User: How does a nanobody grip a surface that mixes polar helix faces with an exposed, greasy loop? The target is a Francisella death-on-curing family toxin from a type II toxin-antitoxin system.

Target sequence: MILELIKTFSYTWFSLQSYDEQKFPKTDTTSDIDISIKNLYQDLQQLKADLINKKEANPLFAQEKSKGNLESIVNNVFQNVFGQELYPSVEEKSAHLLYFIIKNHPFNDGNKRSGAFAFIWLLQKF

Starting nanobody: QVQLVETGGGLVQPGGSLRLSCTASGFNFKIKIMTWYRQAPGKQRELVAVITPDADRINYTDSVRGRFTISRDNTKNMVYLQMNSLKPEDTAVYYCNVLNRNSWGQGTQVTVSS

Modelled complex:
Amino acid sequence: MILELIKTFSYTWFSLQSYDEQKFPKTDTTSDIDISIKNLYQDLQQLKADLINKKEANPLFAQEKSKGNLESIVNNVFQNVFGQELYPSVEEKSAHLLYFIIKNHPFNDGNKRSGAFAFIWLLQKF
Amino acid sequence: QVQLVETGGGLVQPGGSLRLSCTASGFNFKIKIMTWYRQAPGKQRELVAVITPDADRINYTDSVRGRFTISRDNTKNMVYLQMNSLKPEDTAVYYCNVLNRNSWGQGTQVTVSS
């Protein structure tokens, strides 16, 4: 299912995915979870701009239906309760970030593409 | 405006059962982590149970694990707490809330007495 969602991406996404894995950009990639909702949102807006330039999206792409929808989903994925992470691994976090964006439709348009972007985005932070 | 209304409390004998309900409105319920808290007389409010939007992660404080069951219905904007094998130490006012929100409804009183 996740692989099928990635396959529905534009060529640009697959080009990024095929980046040379043997030479991971190791410019001090920390195991630190320094996740900023603002950074994800900014990178999504850059994706939106690129897709609009290519005539593959419109202004509704990645536009939140209600303020805070993306923030709520991201905060849920990184939540600790009773001293335990709700989703302990990066794989679980990334998969659920993708799943909740696609299922809960936080955006007016582009939920599948935004979800797949967020999945890859998060995996690249680790 | 966020509204959370707790119902279902009452007086019950030790070993008995109660089912609490929480009706939620005024926010996007289906994407929120929901909780039950309780506050016994003279004590601080404590987290009892937590449930994720999809109910794929559920957890409890140790003193109620195995006796209480949290559940939710996203179509009705409802959260439930099934309380079995009740003990006198479960006596408290019970509140539902969105996780990390610090504004509270009236709660529902649960009294377990011999």

Advisor: It has to satisfy hydrogen-bonding groups while covering hydrophobic ones. The target's helices present Asn69, Ser72, Asn76, Glu92, His96, Tyr99, Phe100, Lys103 and Asn104; its loop region presents Gln79, Val81, Phe82, Leu86 and Tyr87. All structures and binding outcomes here are computed, with no experiment behind them. Numbering is sequential along each chain, not by an antibody scheme, and replacements always belong to the binder.

User: Is p.Asn28Ser + p.Asp56Ile likely to make the binder stickier?

Advisor: No, likely less sticky. In CDR2, Asp56 hydrogen-bonds to target Tyr87 and His96, which isoleucine's side chain cannot do, and binder Asp54 also loses its bond to target Tyr99. In CDR1, either residue at 28 only grazes the target. The starting design remains the current lead.

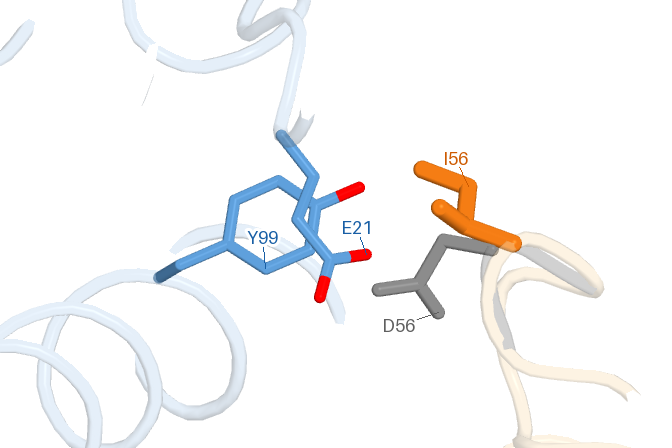
p.Asp56Ile near target Glu21 and Tyr99, old binder overlaid on the new pose, with the old side chain gray, the new orange and target residues blue. The close-ups each come from a single predicted structure, whose polar contacts are dashed; only those that persist from model to model count as bonds in the text.

User: Is p.Lys30Arg + p.Leu99Ile predicted to bind weaker than the current lead, or stronger?

Advisor: Stronger, most likely. In CDR1, Lys30 hardly reaches target Asn104, whereas arginine hydrogen-bonds to it, despite the like charge of target Lys103 nearby. In CDR3, Ile99 rests against target Gln79 as leucine does. The new bond may explain the gain, though neither replacement is tested alone. Both carry forward.

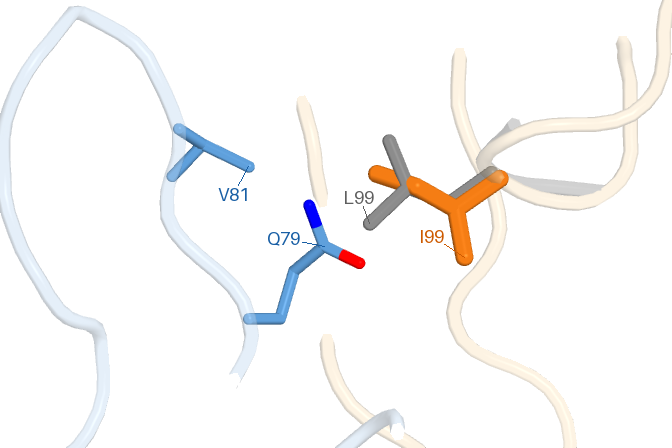
p.Leu99Ile beside target Gln79 and Val81, old binder overlaid on the new pose.

User: What is the expected affinity change for p.Asp54Glu + p.Arg57Lys, both in CDR2?

Advisor: None to speak of. Glu54 trades aspartate's salt bridge with target Lys103 for contact across Tyr99, Phe100 and Lys103. Lys57 preserves arginine's salt bridge to target Glu92 and hydrogen bond to the Leu86 backbone. The current lead stays.

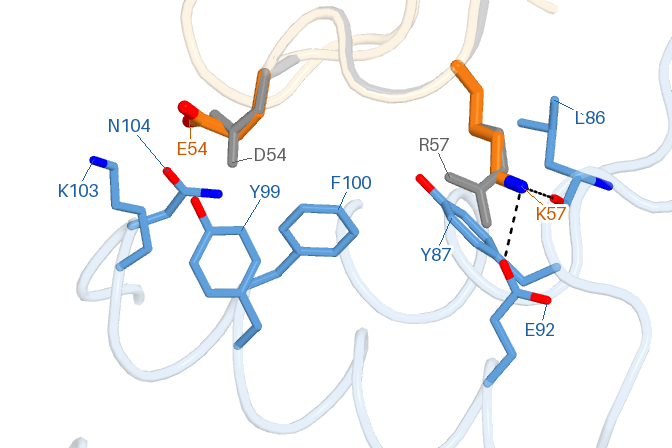
p.Arg57Lys + p.Asp54Glu among target Leu86, Tyr87, Glu92, Tyr99 and Lys103.

User: Is p.Asn28His + p.Asp56Ser likely to improve binding?

Advisor: No, it is likely much weaker. In the current lead, Asn28 hydrogen-bonds to target Asn69 and Asp56 to target Tyr87. Both bonds vanish, as does the salt bridge from binder Asp54 to target Lys103. Serine is polar but perhaps too short.

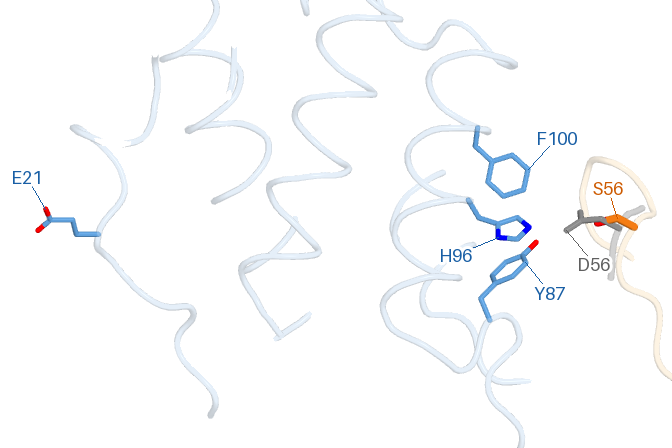
p.Asp56Ser with target Tyr87, His96 and Phe100.

User: Would p.Ile31His + p.Ile99Gln be expected to bind weaker or stronger?

Advisor: Far weaker, most likely. CDR1's Ile31 nestles among target Asn69, Ser72 and Asn104, its backbone bonded to Asn76, while Ile99 leans on target Gln79. The candidate has no reliable binding geometry, so a poor fit of the polar substitutes is only a guess.

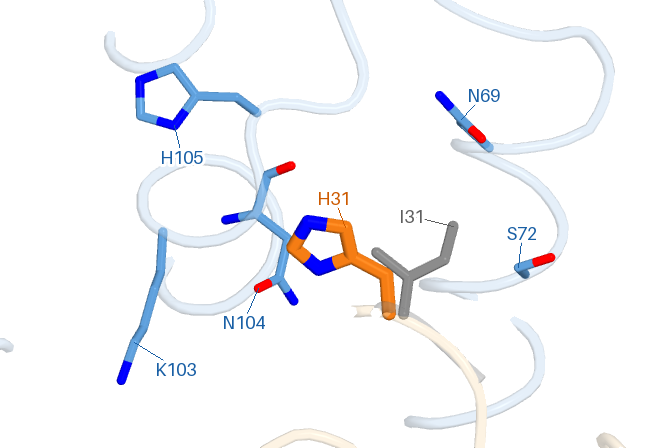
p.Ile31His overlaid on the earlier pose, near target Asn69, Ser72 and Asn104.

User: What affinity change is expected for p.Asn28Leu + p.Val50Met?

Advisor: A decrease. Leucine cannot keep Asn28's hydrogen bond to target Asn69. In CDR2, Met50 retains valine's contact with target Val81 and also reaches Leu86, but that extra hydrophobic coverage apparently does not compensate.

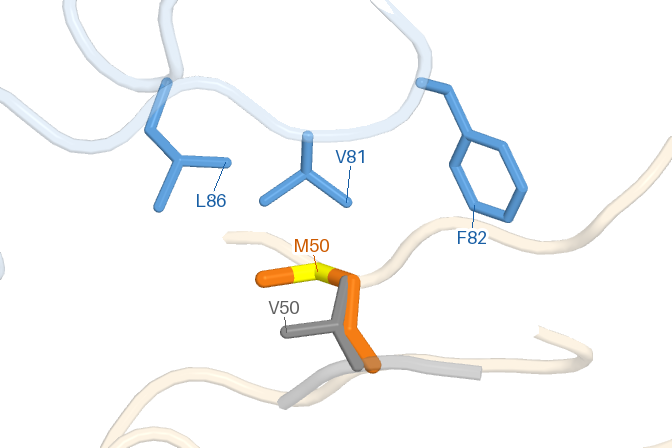
p.Val50Met beside target Val81, Phe82 and Leu86.

User: Is p.Pro53Ala + p.Asn100Val likely to make it stickier?

Advisor: No, likely far less sticky, with no dependable placement on the target. CDR2's Pro53 only brushes target Asn76 but may shape its loop. CDR3's Asn100 hydrogen-bonds to target Gln79, which valine's side chain cannot. Which change matters is unresolved.

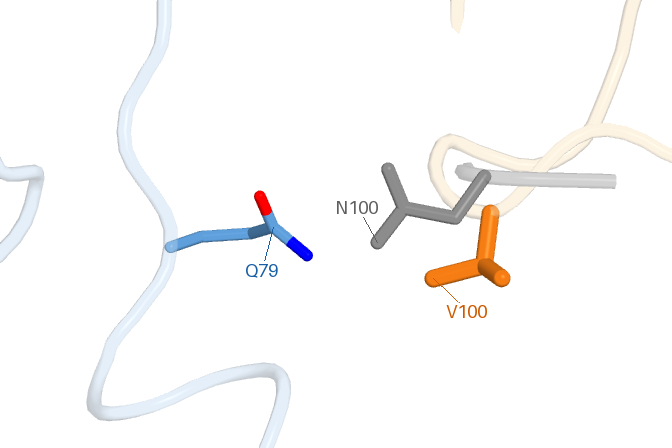
p.Asn100Val with target Gln79.

User: Is p.Arg57Lys + p.Asn59Arg predicted to bind weaker or stronger?

Advisor: Stronger, most likely. Lys57 keeps arginine's links to target Glu92 and Leu86. Nearby in CDR2, Asn59 touches only target Phe82, while Arg59 spreads over Val81, Phe82 and Leu86. Its long side chain plausibly covers that greasy patch while leaving the charge exposed. This pair joins the current lead.

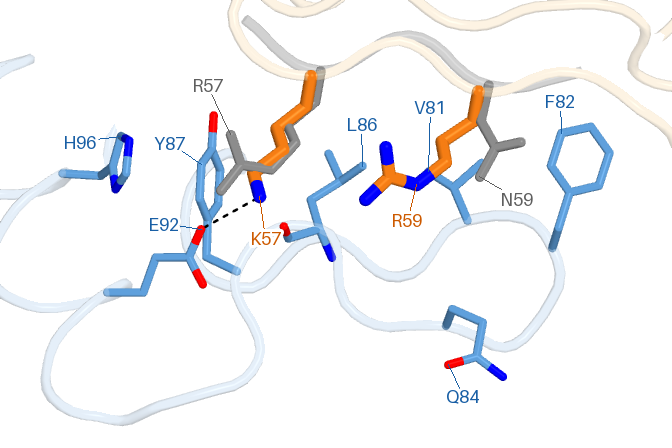
p.Arg57Lys + p.Asn59Arg with target Val81, Phe82, Leu86, Tyr87 and Glu92.

User: What is the expected affinity change for p.Thr52Arg + p.Ile99Val?

Advisor: A large decrease, and the modelled complex is too uncertain to read. CDR2's Thr52 sits at the edge of target Leu86 and Tyr87, where arginine may lack room. Valine also shortens the side chain facing target Gln79.

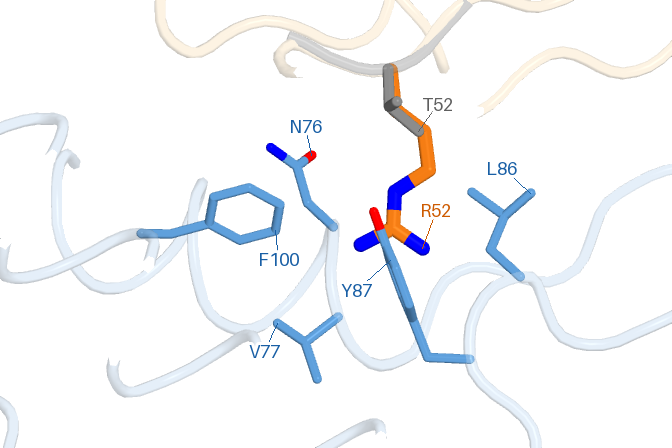
p.Thr52Arg overlaid on the earlier pose, near target Leu86, Tyr87 and Phe100.

User: Is p.Ala55Gly + p.Arg59Asn likely to tighten binding?

Advisor: No, it likely loosens it. Neither residue at CDR2 position 55 holds a target contact, though glycine could make the loop floppier. Asn59 gives up target Val81 and Leu86, keeping only Phe82, and binder Lys57 loses its bond to the target backbone.

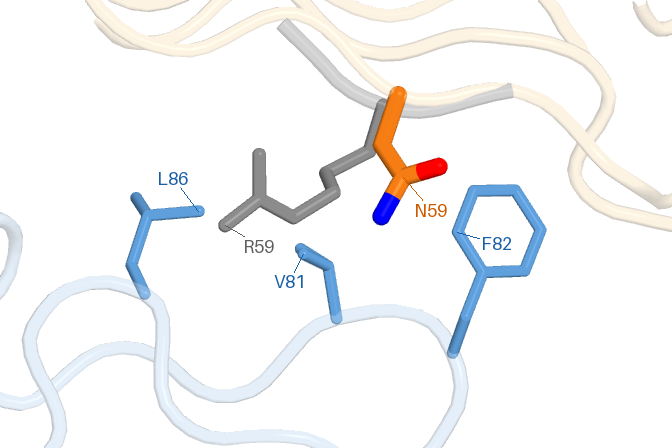
p.Arg59Asn beside target Val81, Phe82 and Leu86.

User: Would p.Pro53Thr + p.Asn100Ser be expected to bind weaker or stronger?

Advisor: Probably neither; roughly equal. Thr53, like proline, only skims the target. Ser100 loses asparagine's hydrogen bond to target Gln79, so neither that bond nor the proline appears indispensable. The current lead is unchanged.

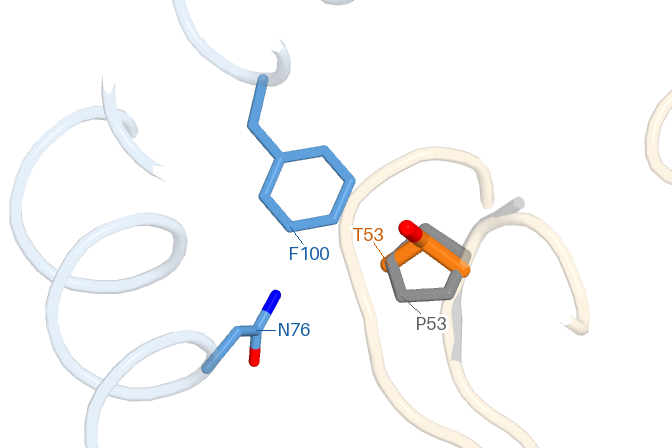
p.Pro53Thr near target Asn76 and Phe100.

User: What affinity change is expected for p.Asp56Trp + p.Lys57Tyr?

Advisor: A large decrease. Trp56 loses aspartate's bond to target Tyr87 and scarcely meets Tyr99. Tyr57 still lies against target Leu86 and Tyr87, but lacks lysine's backbone bond and Glu92 salt bridge. Aromatic bulk seems a poor substitute for these polar links.

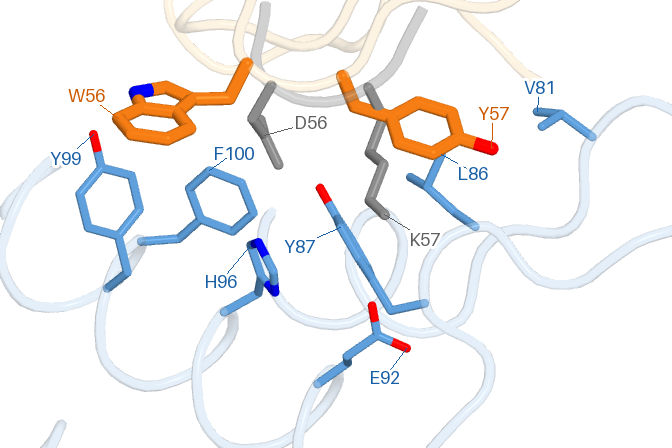
p.Lys57Tyr + p.Asp56Trp among target Leu86, Tyr87, Glu92 and Tyr99.

User: Is p.Ile33Asn + p.Ile99Thr likely to make it stickier?

Advisor: No, likely much less sticky. CDR1's Ile33 lies against target Asn76 and Gln79, and Ile99 against Gln79. Both substitutes hydrogen-bond to Gln79, while binder Asn100 and Lys57 lose hydrogen bonds. New bonds may not repay the cost of stripping water from polar groups here.

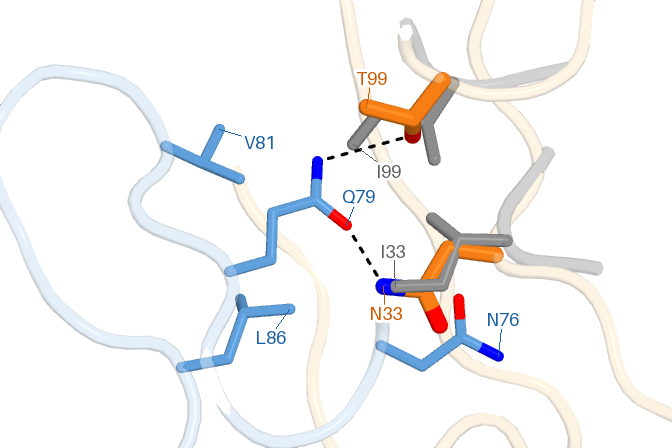
p.Ile33Asn + p.Ile99Thr around target Asn76 and Gln79.

User: Is p.Ile31Val + p.Ile33Thr predicted to bind weaker or stronger?

Advisor: Much weaker, most likely. Val31 keeps the backbone bond to target Asn76 but no longer reaches Asn69. Thr33 swaps isoleucine's snug fit against target Asn76 and Gln79 for a hydrogen bond to Asn76. Both are smaller, suggesting that nonpolar volume matters here.

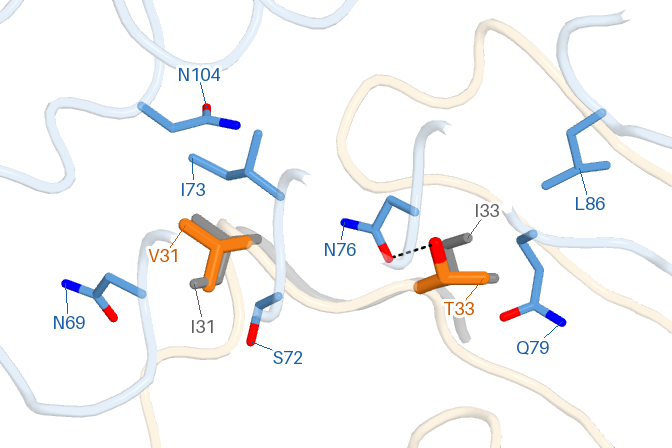
p.Ile31Val + p.Ile33Thr with target Asn69, Ser72, Asn76 and Gln79.

User: What is the expected affinity change for p.Lys32Met + p.Arg59Asn?

Advisor: A decrease. In CDR1, methionine touches target Ser72 without lysine's hydrogen bond, and Asn59 again covers only target Phe82. Both reversions at 59 accompany weaker predictions, which supports arginine without isolating its effect.

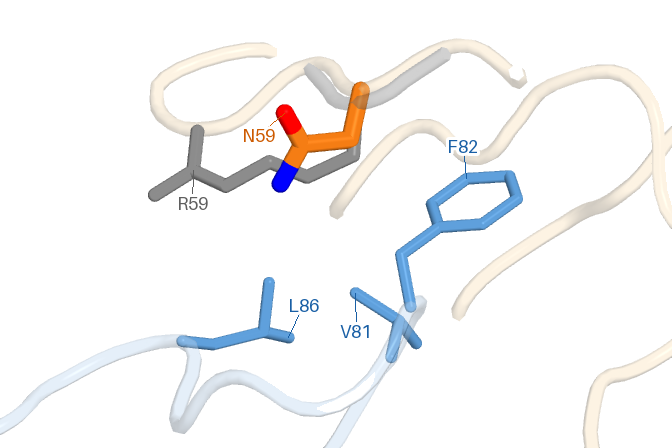
p.Arg59Asn with target Val81, Phe82 and Leu86.

User: Is p.Asp54Glu + p.Asp56Gln likely to make it stickier?

Advisor: Yes, likely stickier. Where Asp56 bonds only to target Tyr87, Gln56 bonds to Tyr87 and His96 and also lies against Tyr99 and Phe100. Glu54 exchanges a bond to target Tyr99 for one to Asn104, which binder Arg30 relinquishes, and contacts Tyr99 and Lys103. Glutamine's reach and neutral amide plausibly suit this aromatic patch, though its share of the gain is uncertain. Both enter the current lead.

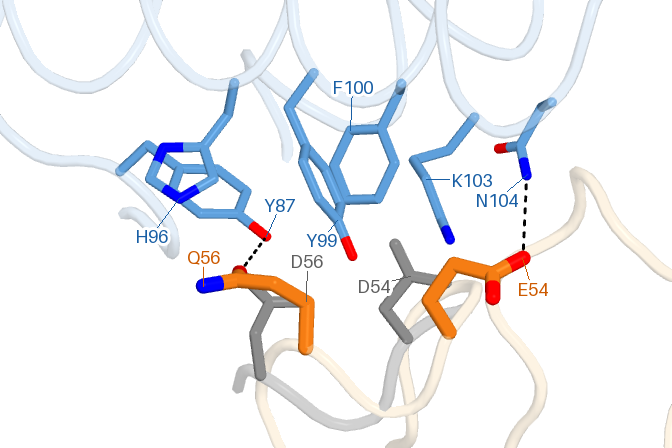
p.Asp56Gln + p.Asp54Glu among target Tyr87, His96, Tyr99, Phe100, Lys103 and Asn104.

User: Would p.Asn28Asp + p.Arg30Asp be expected to bind weaker or stronger?

Advisor: Far weaker, most likely. Asn28's bond to target Asn69 and Arg30's contact with target Asn104 disappear, and neither aspartate finds a partner, even with target Lys103 nearby. Binder Ile31 also slips off target Asn69 and Ser72, suggesting that CDR1 loosens.

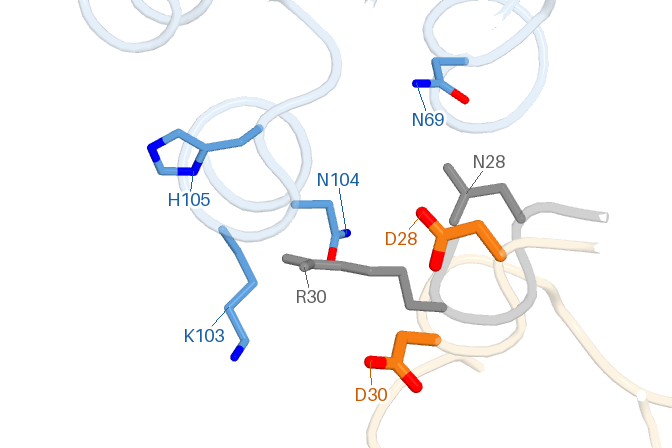
p.Arg30Asp + p.Asn28Asp near target Asn69, Lys103 and Asn104.

User: What affinity change is expected for p.Ile33Thr + p.Pro53Phe?

Advisor: A large decrease, with no trustworthy docked arrangement. Threonine removes nonpolar bulk beside target Asn76 and Gln79. Pro53 now rests against target Phe100, where phenylalanine might be crowded.

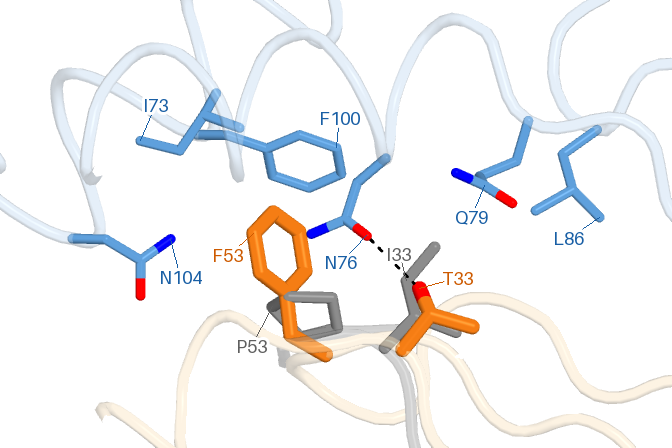
p.Pro53Phe + p.Ile33Thr with target Asn76, Gln79 and Phe100.

User: Is p.Arg30Glu + p.Pro53Asn likely to make it stickier?

Advisor: No, likely far less sticky. Glu30 all but loses arginine's contact with target Asn104. Asn53 keeps proline's contact with target Phe100 and adds a bond to Asn104, but binder Gln56 lets go of target Tyr87. The replacements may disturb the neighboring CDR2 contacts.

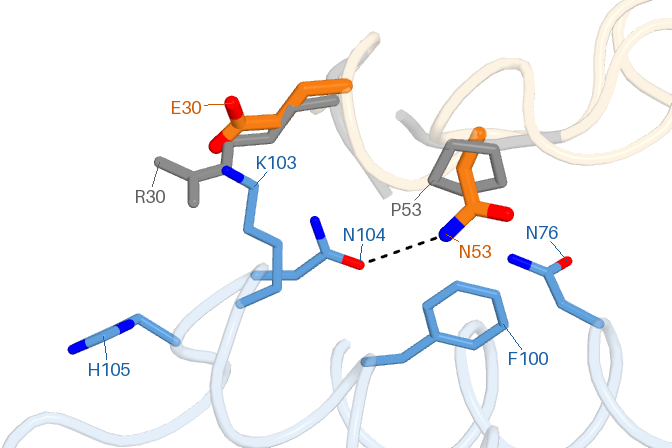
p.Arg30Glu + p.Pro53Asn near target Phe100, Lys103 and Asn104.

User: Which design is best overall?

Advisor: The one carrying p.Lys30Arg + p.Asp54Glu + p.Asp56Gln + p.Arg57Lys + p.Asn59Arg + p.Leu99Ile. It is predicted to bind far better than the start, with a confidently modelled interface.

Final nanobody: QVQLVETGGGLVQPGGSLRLSCTASGFNFRIKIMTWYRQAPGKQRELVAVITPEAQKIRYTDSVRGRFTISRDNTKNMVYLQMNSLKPEDTAVYYCNVINRNSWGQGTQVTVSS

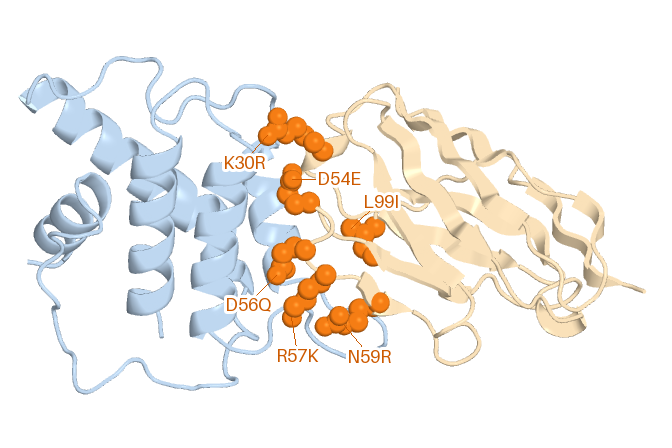
The final complex, target pale blue and binder pale orange, with side chains that differ from the start as orange spheres.

User: What does this target want from a binder?

Advisor: The predictions favor isoleucine at binder positions 31, 33 and 99, fitted against target Asn69, Ser72, Asn76 and Gln79, even though those are polar. Around them, they favor Asn28 bonding to target Asn69, Lys32 to target Ser72, and Arg30 beside target Asn104.

In CDR2, they favor long polar side chains: Glu54 by target Lys103 and Asn104, Gln56 bridging target Tyr87 and His96, and a positive charge at 57 for target Glu92. Arg59 covers the target's Val81 and Phe82 patch, with help from binder Val50 and framework Leu47 and Thr61.

They disfavor smaller or polar substitutes for the isoleucines, acids at 30, bulk at 52 or 53, and very short or hydrophobic residues at 56. Because every candidate pairs two replacements, these preferences remain inferences.